# Tuning a minibinder against ribosome-binding factor A

The target is ribosome-binding factor A from the Parcubacteria group: MSHNAERLASFLGREVTEFLLRHAVMPEGAFFSVSRVLLDNALDKAQVFILIFPDKLAHESFTEIKHSEREVRKYIASRLKRHKIPHIKFVLDTTQTKQVRLEKLLENIENN

The starting design is a 72-residue minibinder: QLERLERELIEIGLIIYSSNRLRMKSPRERRELAERIAEAFVDHVRDEADPGETFDEEELKDRFREAARRLD

Folding the sequences together gives this model.
């Protein structure tokens, strides 16, 4: 990721966090963090990874956060002095949901 | 096995605390945030433990509280 892309990603991470802390409607007991921001080479699209804890609340919480993609972009547009504002796509960070465990569960279903 | 889960939770909690504390204007609010995360840790470990499996709930909370304090 280029030096300019790194600065933009850092900016997006902070601003998305600010917006979501003020405006996201989360289930009681759910916590989130922006864990990663990936920009494409053209700086047209930003994937914003959301870490949610606990795992049992992750999908419900992510659904609420996902509903705000358009409003988050509007907020970014009001704060970022660029001609082109990246489209925001939220991605659920599944680092804590072990990929290996999911594969094992699928294997067990096939064997049953 | 619970030890690995506990360590992973501390790391997750520090990421969450670091991000969410940006909105906490007072030391009291930050302490309340850390306490809520620590309580959620205990709940999560309890849910993941096998029946009859136990762990020191206050020790886990203290480990997180101390780690969070270092970020302040």
């Amino acid at each position: 990721m280029s030096h300019n892309a790194e600065r933009l990603a850092s900016f997006l991470g902070r601003e998305v966090t600010e917006f979501l802390l003020r405006h996201a409607v989360m289930p009681e007991g759910a916590f989130f963090s922006v864990s990663r921001v990936l920009l494409d080479n053209a700086l047209d699209k930003a994937q914003v990874f959301i870490l949610i804890f606990p795992d049992k609340l992750a999908h419900e919480s992510f659904t609420e956060i996902k509903h705000s993609e358009r409003e988050v972009r509007k907020y970014i547009a009001s704060r970022l002095k660029r001609h082109k504002i990246p489209h925001i796509k939220f991605v659920l960070d599944t680092t804590q949901t072990k990929q290996v465990r999911l594969e094992k569960l699928l294997e067990n279903i096939e064997n049953n | 096995q619970l030890e690995r889960l506990e360590r992973e939770l501390i790391e997750i909690g520090l990421i969450i605390y670091s991000s969410n504390r940006l909105r906490m204007k007072s030391p009291r609010e930050r302490r309340e945030l850390a306490e809520r995360i620590a309580e959620a840790f205990v709940d999560h470990v309890r849910d993941e433990a096998d029946p009859g499996e136990t762990f020191d709930e206050e020790e886990l909370k203290d480990r997180f509280r101390e780690a969070a304090r270092r970020l302040d």

The site centers on the target's beta strands, which present Phe31, Leu51 and Phe53 as a hydrophobic patch, alongside polar Ser33. The binder covers it with two helices. The first contributes Leu9, Ile12, Ile15 and Ile16, and the second Ile37, Ala40, Phe41 and His44. Salt bridges reach Glu18 and Lys56 on the target's helices.

Every structure here is a computed model, and every outcome is a prediction drawn from such models, not a measurement.

## 1. Ile12Arg + Ile37Leu

Binder Ile12 rests against target Phe53 and Gln96, while binder Ile37 meets target Phe31. Does Ile12Arg + Ile37Leu reduce the binder's hold?

Yes, the predicted hold is reduced. The variant has no reliable modeled position, so its contacts are unknown. A charge on the hydrophobic patch may be costly, though the reshaped side chain at 37 could also matter.

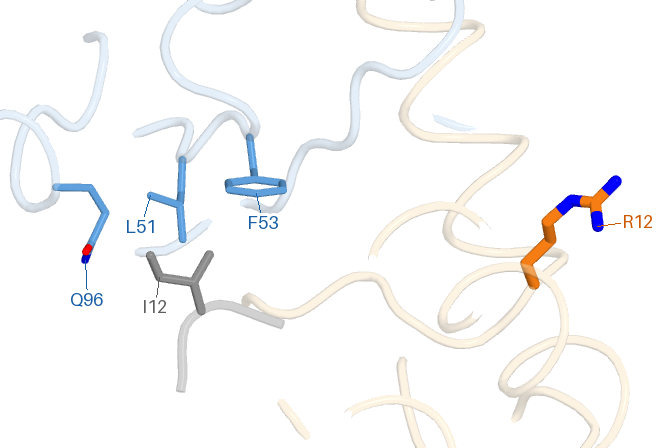
Ile12Arg overlaid on the earlier pose near target Leu51, Phe53 and Gln96, with the old side chain gray, the new one orange and target residues blue. These views use one predicted model apiece and draw its polar contacts as dashes; the discussion ignores those that don't recur across predictions.

## 2. Ile16Tyr + Ser19Ile

On the binder's first helix, Ile16 touches target Phe31 and Phe53, and Ser19 touches target Ser33. Does Ile16Tyr + Ser19Ile weaken or strengthen the grip?

It weakens the predicted grip, and the binder's placement becomes uncertain. Both mutations add bulk, which may keep the helix from settling against the strands.

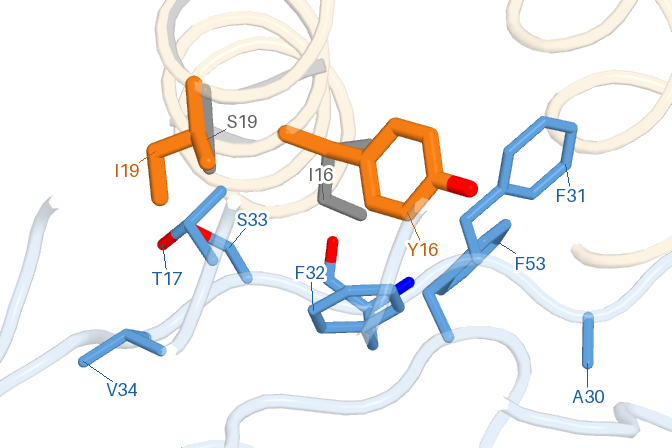
Ile16Tyr + Ser19Ile overlaid on the earlier pose, near target Phe31, Ser33 and Phe53.

## 3. Ile12Trp + Ile16Leu

The binder's Ile12 and Ile16 share target Phe53 as a partner. What is the net effect of Ile12Trp + Ile16Leu?

A net loss in predicted binding, with no trustworthy arrangement to inspect. Both replacements are hydrophobic, which suggests that size and shape matter here as well as greasiness.

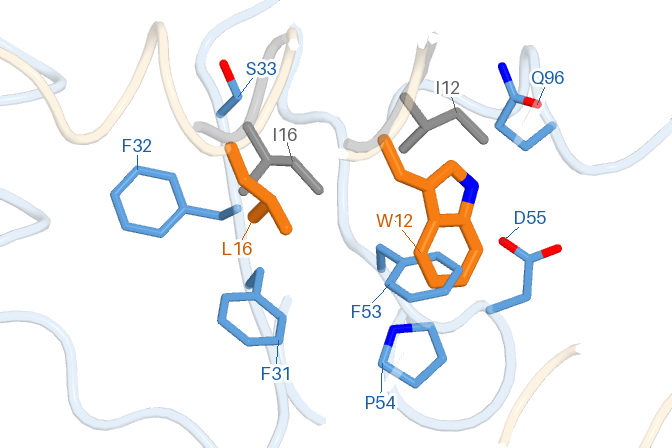
Ile12Trp + Ile16Leu overlaid on the earlier pose, near target Phe31, Phe53 and Gln96.

## 4. Ile12Phe + His44Ile

Ile12 and His44 reach target Phe53 from different binder helices. Does Ile12Phe + His44Ile reduce affinity?

Yes, computed affinity falls, and the docking is unresolved. Arginine, tryptophan and phenylalanine are all larger than isoleucine, so position 12 may be short of room. Each comes with a second mutation, however, so that remains an inference.

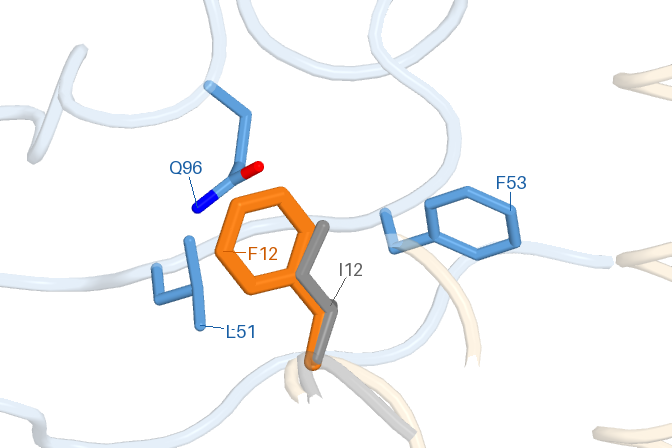
Ile12Phe overlaid on the earlier pose, beside target Leu51, Phe53 and Gln96.

## 5. His44Phe

His44, on the binder's second helix, lies against target Phe53. Could His44Phe alone give a tighter hold?

No, the model predicts a looser one and cannot place the binder with confidence. Pairing aromatic rings sounds attractive, but histidine's smaller, polar ring may suit this spot better. That would also fit the isoleucine result.

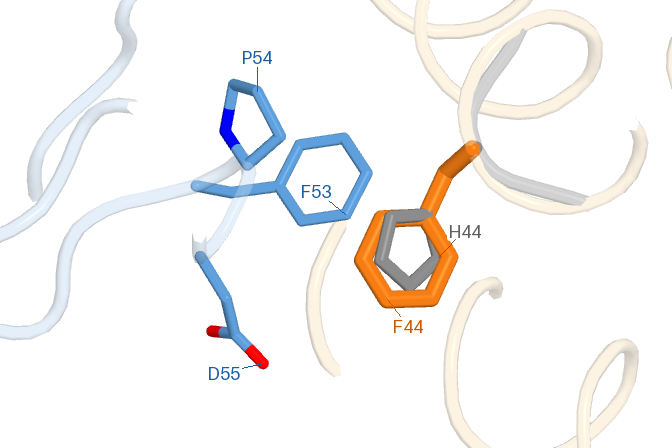
His44Phe overlaid on the earlier pose, near target Phe53, Pro54 and Asp55.

## 6. Ser19Asn + Asp47Glu

Binder Ser19 sits against target Ser33, and binder Asp47 forms a salt bridge with target Lys56. Would Ser19Asn + Asp47Glu help or hurt?

It hurts the predicted interaction, leaving no dependable contacts to read. Polarity and charge are preserved, so the extra length of either side chain is a plausible cause.

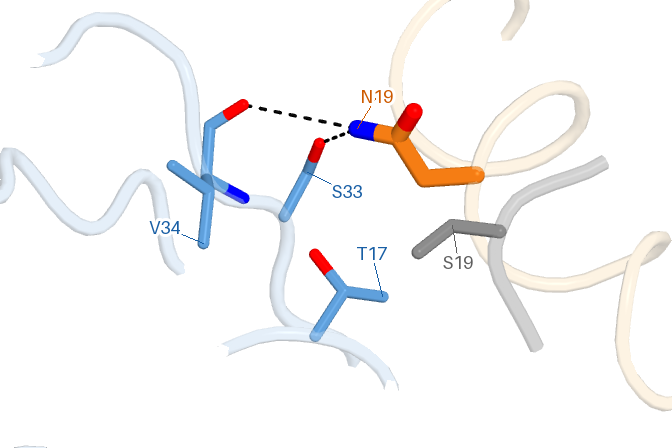
Ser19Asn with target Thr17, Ser33 and Val34.

## 7. Asn20Phe + Ala40Phe

Binder Asn20 hydrogen-bonds to the backbone of target Phe32, and binder Ala40 nestles against target Phe31. Does Asn20Phe + Ala40Phe loosen the hold?

Yes, the modeled hold loosens, and no convincing complex emerges. A phenylalanine side chain cannot make asparagine's hydrogen bond and needs far more space than alanine. Either could be responsible.

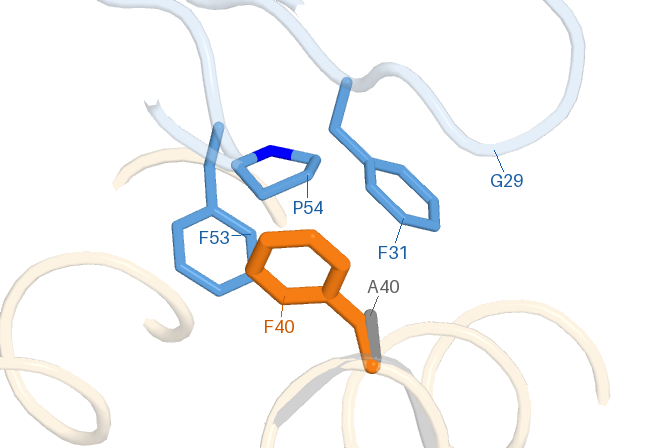
Ala40Phe overlaid on the earlier pose, among target Gly29, Phe31, Phe53 and Pro54.

## 8. Ile15Pro

Ile15, within the binder's first helix, contacts target Leu51. Does Ile15Pro strengthen or weaken the grip?

It weakens the computed grip, and the binding geometry is unclear. Proline lacks the backbone NH that helices use for hydrogen bonding, so it probably distorts a helix that carries much of the interface.

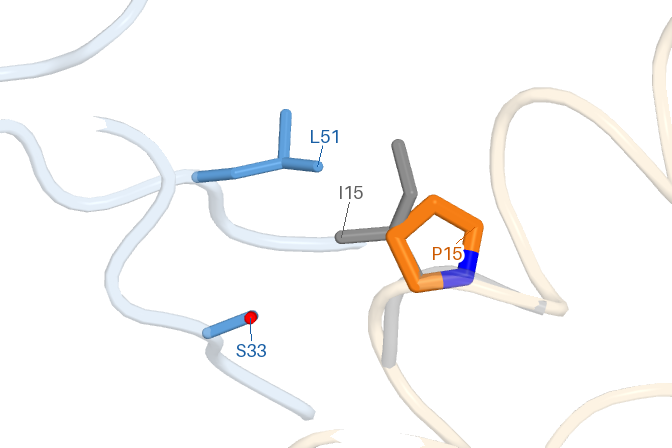
Ile15Pro overlaid on the earlier pose, near target Ser33 and Leu51.

## 9. Glu11Arg

The starting sequence is still the best design so far, and Glu11 on its first helix has no steady target contact. What does Glu11Arg do to binding overall?

It brings a large predicted gain and is carried forward. Arg11 hydrogen-bonds to target Gln96. The binder's N-terminus also engages: Leu2 leans on target Lys104, and the backbones of Leu2 and Glu3 hydrogen-bond to target Glu107. Arginine's reach and hydrogen-bond donors may help seat the binder along the target's C-terminal helix.

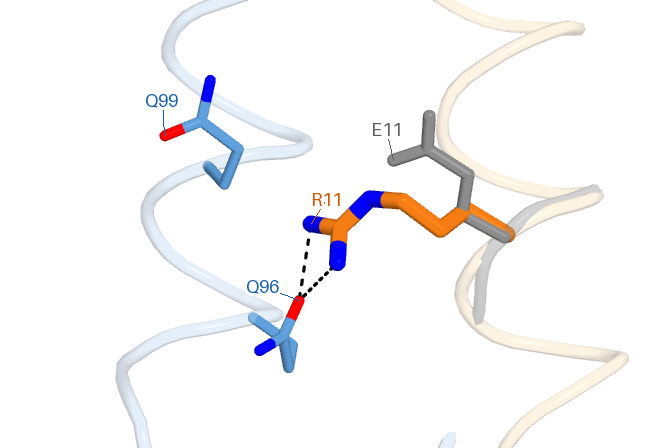
Glu11Arg near target Gln96 and Gln99, with the old binder overlaid on the new pose.

## 10. Ala40Gln

In the Arg11 design, Ala40 on the second helix sits against target Phe53. Does Ala40Gln lower affinity?

Yes, predicted affinity drops sharply. Gln40 touches target Gly29, Phe31, Phe53 and Pro54, but touching more does not mean fitting better. As with phenylalanine earlier, the likely problem is bulk, and burying a polar amide may add to the cost.

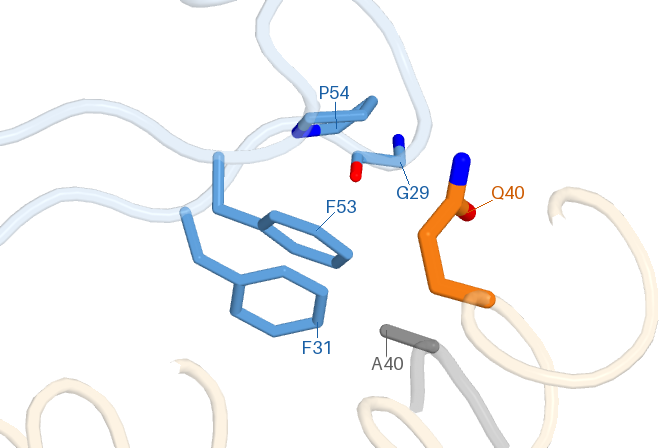
Ala40Gln among target Gly29, Phe31, Phe53 and Pro54.

## 11. Leu9Tyr + Asp50Ser

Leu9 on the binder's first helix contacts target Phe53 and Val100. Asp50, in a binder loop, forms a salt bridge with target Lys104. Could Leu9Tyr + Asp50Ser tighten the hold?

No, the predicted hold is far looser. Tyr9 keeps only Phe53, and Ser50 has no lasting partner. The binder's N-terminal residues also lose contacts with target Lys104, Leu106 and Glu107. A poorer fit along that helix may explain the drop, but neither mutation is tested alone.

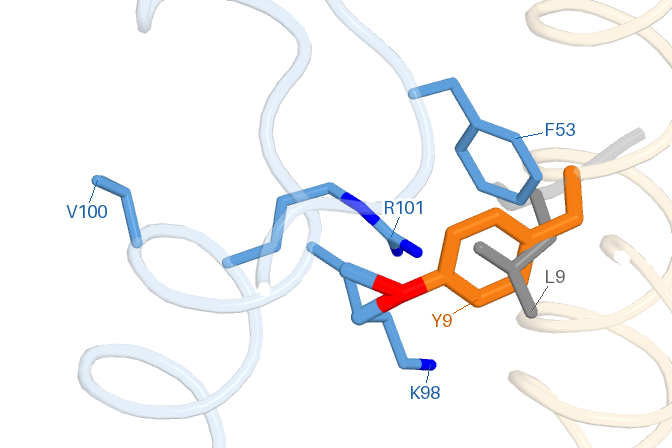
Leu9Tyr near target Phe53, Lys98, Val100 and Arg101.

## 12. Ile15Arg + Arg28Glu

Binder Ile15 now only grazes target Ser33 and Gln96, while Arg28 on the binder's second helix makes no consistent contact. Would Ile15Arg + Arg28Glu help or hurt?

It helps predicted binding, and both mutations join Arg11 in the best design so far. Arg15 lies against target Gln96, and Glu28 stays unengaged. Meanwhile, binder Arg11 loses its hydrogen bond to Gln96, and binder Ile16 leaves target Phe53. These contacts do not clearly explain the gain.

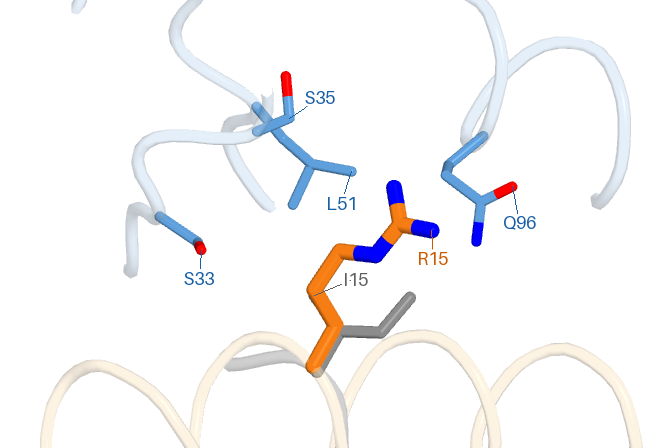
Ile15Arg with target Ser33, Ser35, Leu51 and Gln96.

## 13. Asp47Phe + Glu48Ile

On the binder's second helix, Asp47 pairs with target Lys56, and Glu48 just brushes target Lys104. Does Asp47Phe + Glu48Ile reduce the hold?

Yes, the modeled hold is greatly reduced. Phe47 meets target Asp55 and Lys56 without the salt bridge. Ile48 meets target Thr97 and Val100, and its backbone hydrogen-bonds to Lys104. The binder shifts, gaining some hydrophobic contacts but losing N-terminal ties to target Lys104, Glu107 and Asn111. Removing acids near these lysines may favor a poorer orientation.

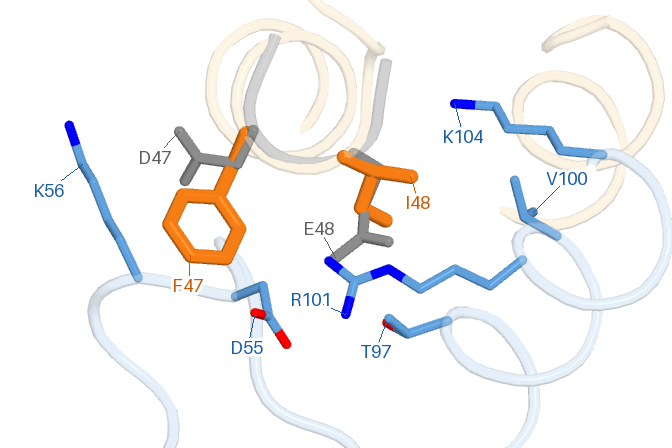
Asp47Phe + Glu48Ile near target Lys56, Val100 and Lys104, with the old binder overlaid on the new pose.

## 14. Ser19Thr

In the best design so far, Ser19 hydrogen-bonds to target Ser33. Does Ser19Thr weaken or strengthen the grip?

It weakens the expected grip. Thr19 keeps the bond and adds contact with target Phe32, and binder Arg15 and Ile16 gain contacts too. However, binder Leu2, Asn20 and Arg23 lose their packing against target Glu107, Leu21 and Glu18, respectively. Even an extra methyl may nudge the helix, consistent with the larger isoleucine and asparagine tried here.

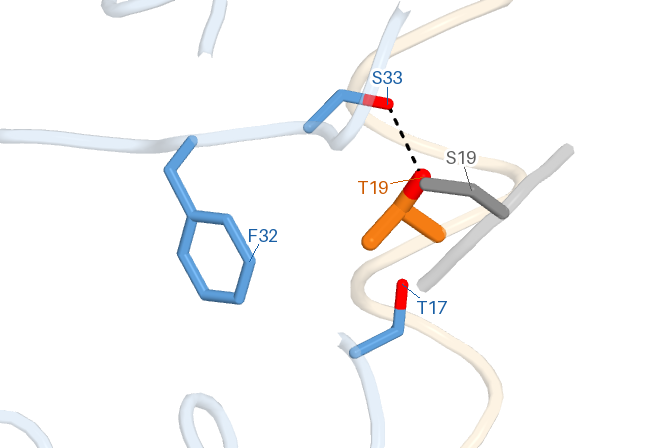
Ser19Thr beside target Thr17, Phe32 and Ser33.

## 15. Arg23Tyr + Asp50Glu

Arg23 on the binder's first helix touches target Leu21 and forms a salt bridge with target Glu18, but sits near the like charge of target Arg22. Binder Asp50 pairs with target Lys104. What is the net effect of Arg23Tyr + Asp50Glu?

A net gain in predicted binding, and both are kept. Tyr23 lies across target Thr17, Glu18 and Leu21 and hydrogen-bonds to the backbone of target Arg14. Glu50 only skims target Lys104 and Asn108, and binder Ser19 loses its hydrogen bond. Tyrosine's broad ring and the relief of charge repulsion could explain the gain, though the two mutations cannot be separated.

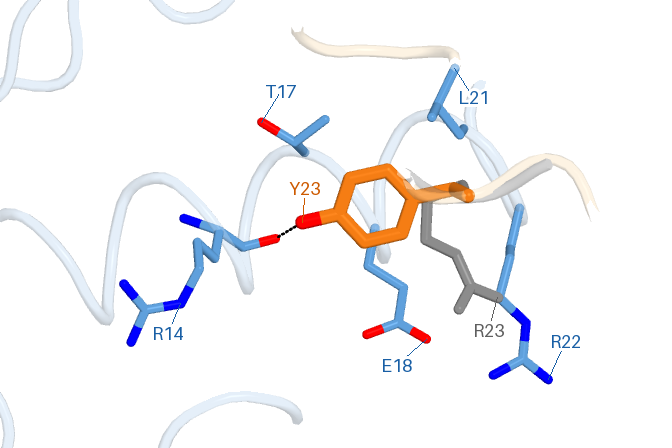
Arg23Tyr with target Arg14, Thr17, Glu18, Leu21 and Arg22.

## 16. Leu2His + Phe41Ile

Leu2, in the binder's opening loop, touches target Lys104 and Glu107. Binder Phe41 contacts target Phe53. Does Leu2His + Phe41Ile reduce affinity?

No, predicted affinity stays about the same, and the pair is not carried forward. His2 loses the packing but keeps a backbone hydrogen bond to Glu107, and Ile41 still reaches Phe53. Target Lys104 trades its salt bridge with binder Glu53 for one with binder Glu48. Both positions may be tolerant, or the effects may cancel.

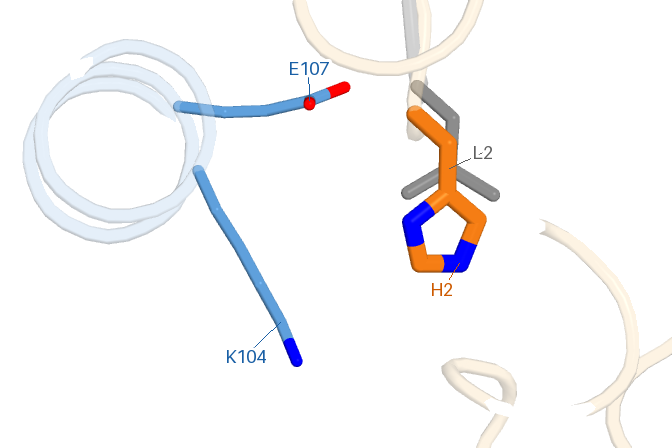
Leu2His beside target Lys104 and Glu107.

## 17. Arg4Tyr

Arg4, early in the binder's first helix, lies along target Leu106 and Glu107 and forms salt bridges with target Glu103 and Glu110. Could Arg4Tyr give a tighter hold?

No, the computed hold is looser. Tyr4 touches target Val100 and Glu103 with no salt bridges, and binder Gln1 and Leu2 lose their backbone hydrogen bonds. This acidic stretch probably needs a positive partner to keep the binder's N-terminus in place.

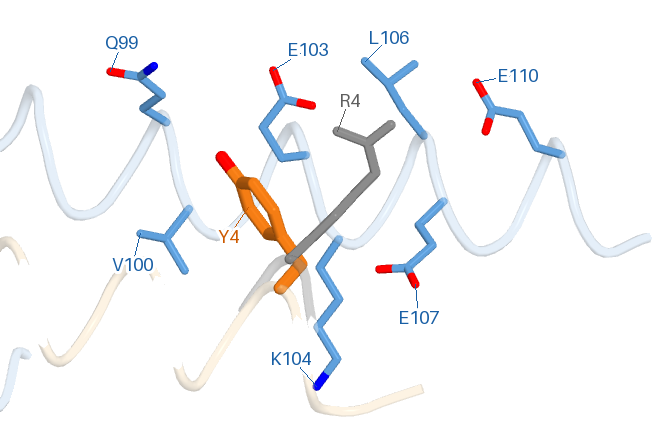
Arg4Tyr near target Val100, Glu103, Leu106, Glu107 and Glu110.

## What this target wants from a binder

The best design overall comes from trial 15 and is predicted to bind far better than the start. It carries Glu11Arg + Ile15Arg + Arg23Tyr + Arg28Glu + Asp50Glu, and its interface is modeled with confidence.

Its sequence is: QLERLERELIRIGLRIYSSNRLYMKSPEERRELAERIAEAFVDHVRDEAEPGETFDEEELKDRFREAARRLD

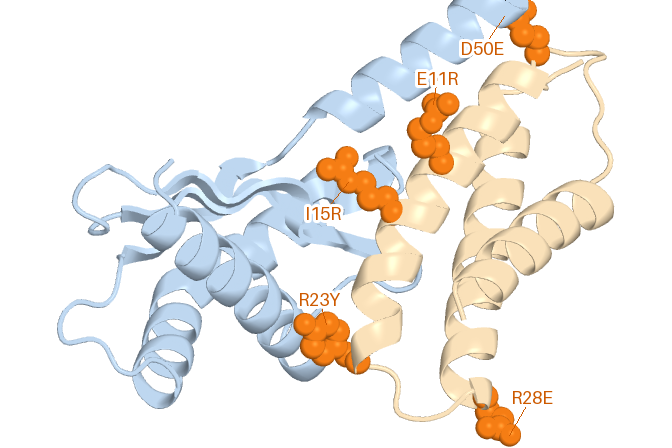
The final complex, with the target pale blue, the binder pale orange and side chains that differ from the start as orange spheres.

The predictions favor a snug, mostly hydrophobic cover for the target's aromatic patch. Binder Leu9, Ile12, Ala40, Phe41 and His44 surround target Phe53, while binder Ile16, Leu33, Arg36 and Ile37 cover target Phe31. Single mutations support keeping the binder's alanine at 40, histidine at 44 and serine at 19.

Around that core, they favor complementary polar groups. Binder Arg4 meets target Glu103 and Glu110, and the nearby backbone hydrogen-bonds to target Glu107 and Asn111. Binder Asp47 and Glu53 pair with target Lys56 and Lys104, and binder Asn20 hydrogen-bonds to the backbone of target Phe32.

Arginine at binder position 11 gives the clearest predicted gain, although it has no steady contact in the final model. Binder Arg15, which ends up against target Ser35 and Leu51, and binder Tyr23 are also favored, each as part of a pair of mutations.

The predictions argue against extra bulk over the strands, proline within the binder's first helix, and removing the charges that face the target's glutamates and lysines. A mutation that adds local contacts can still lower predicted binding, so the whole interface needs checking after each change.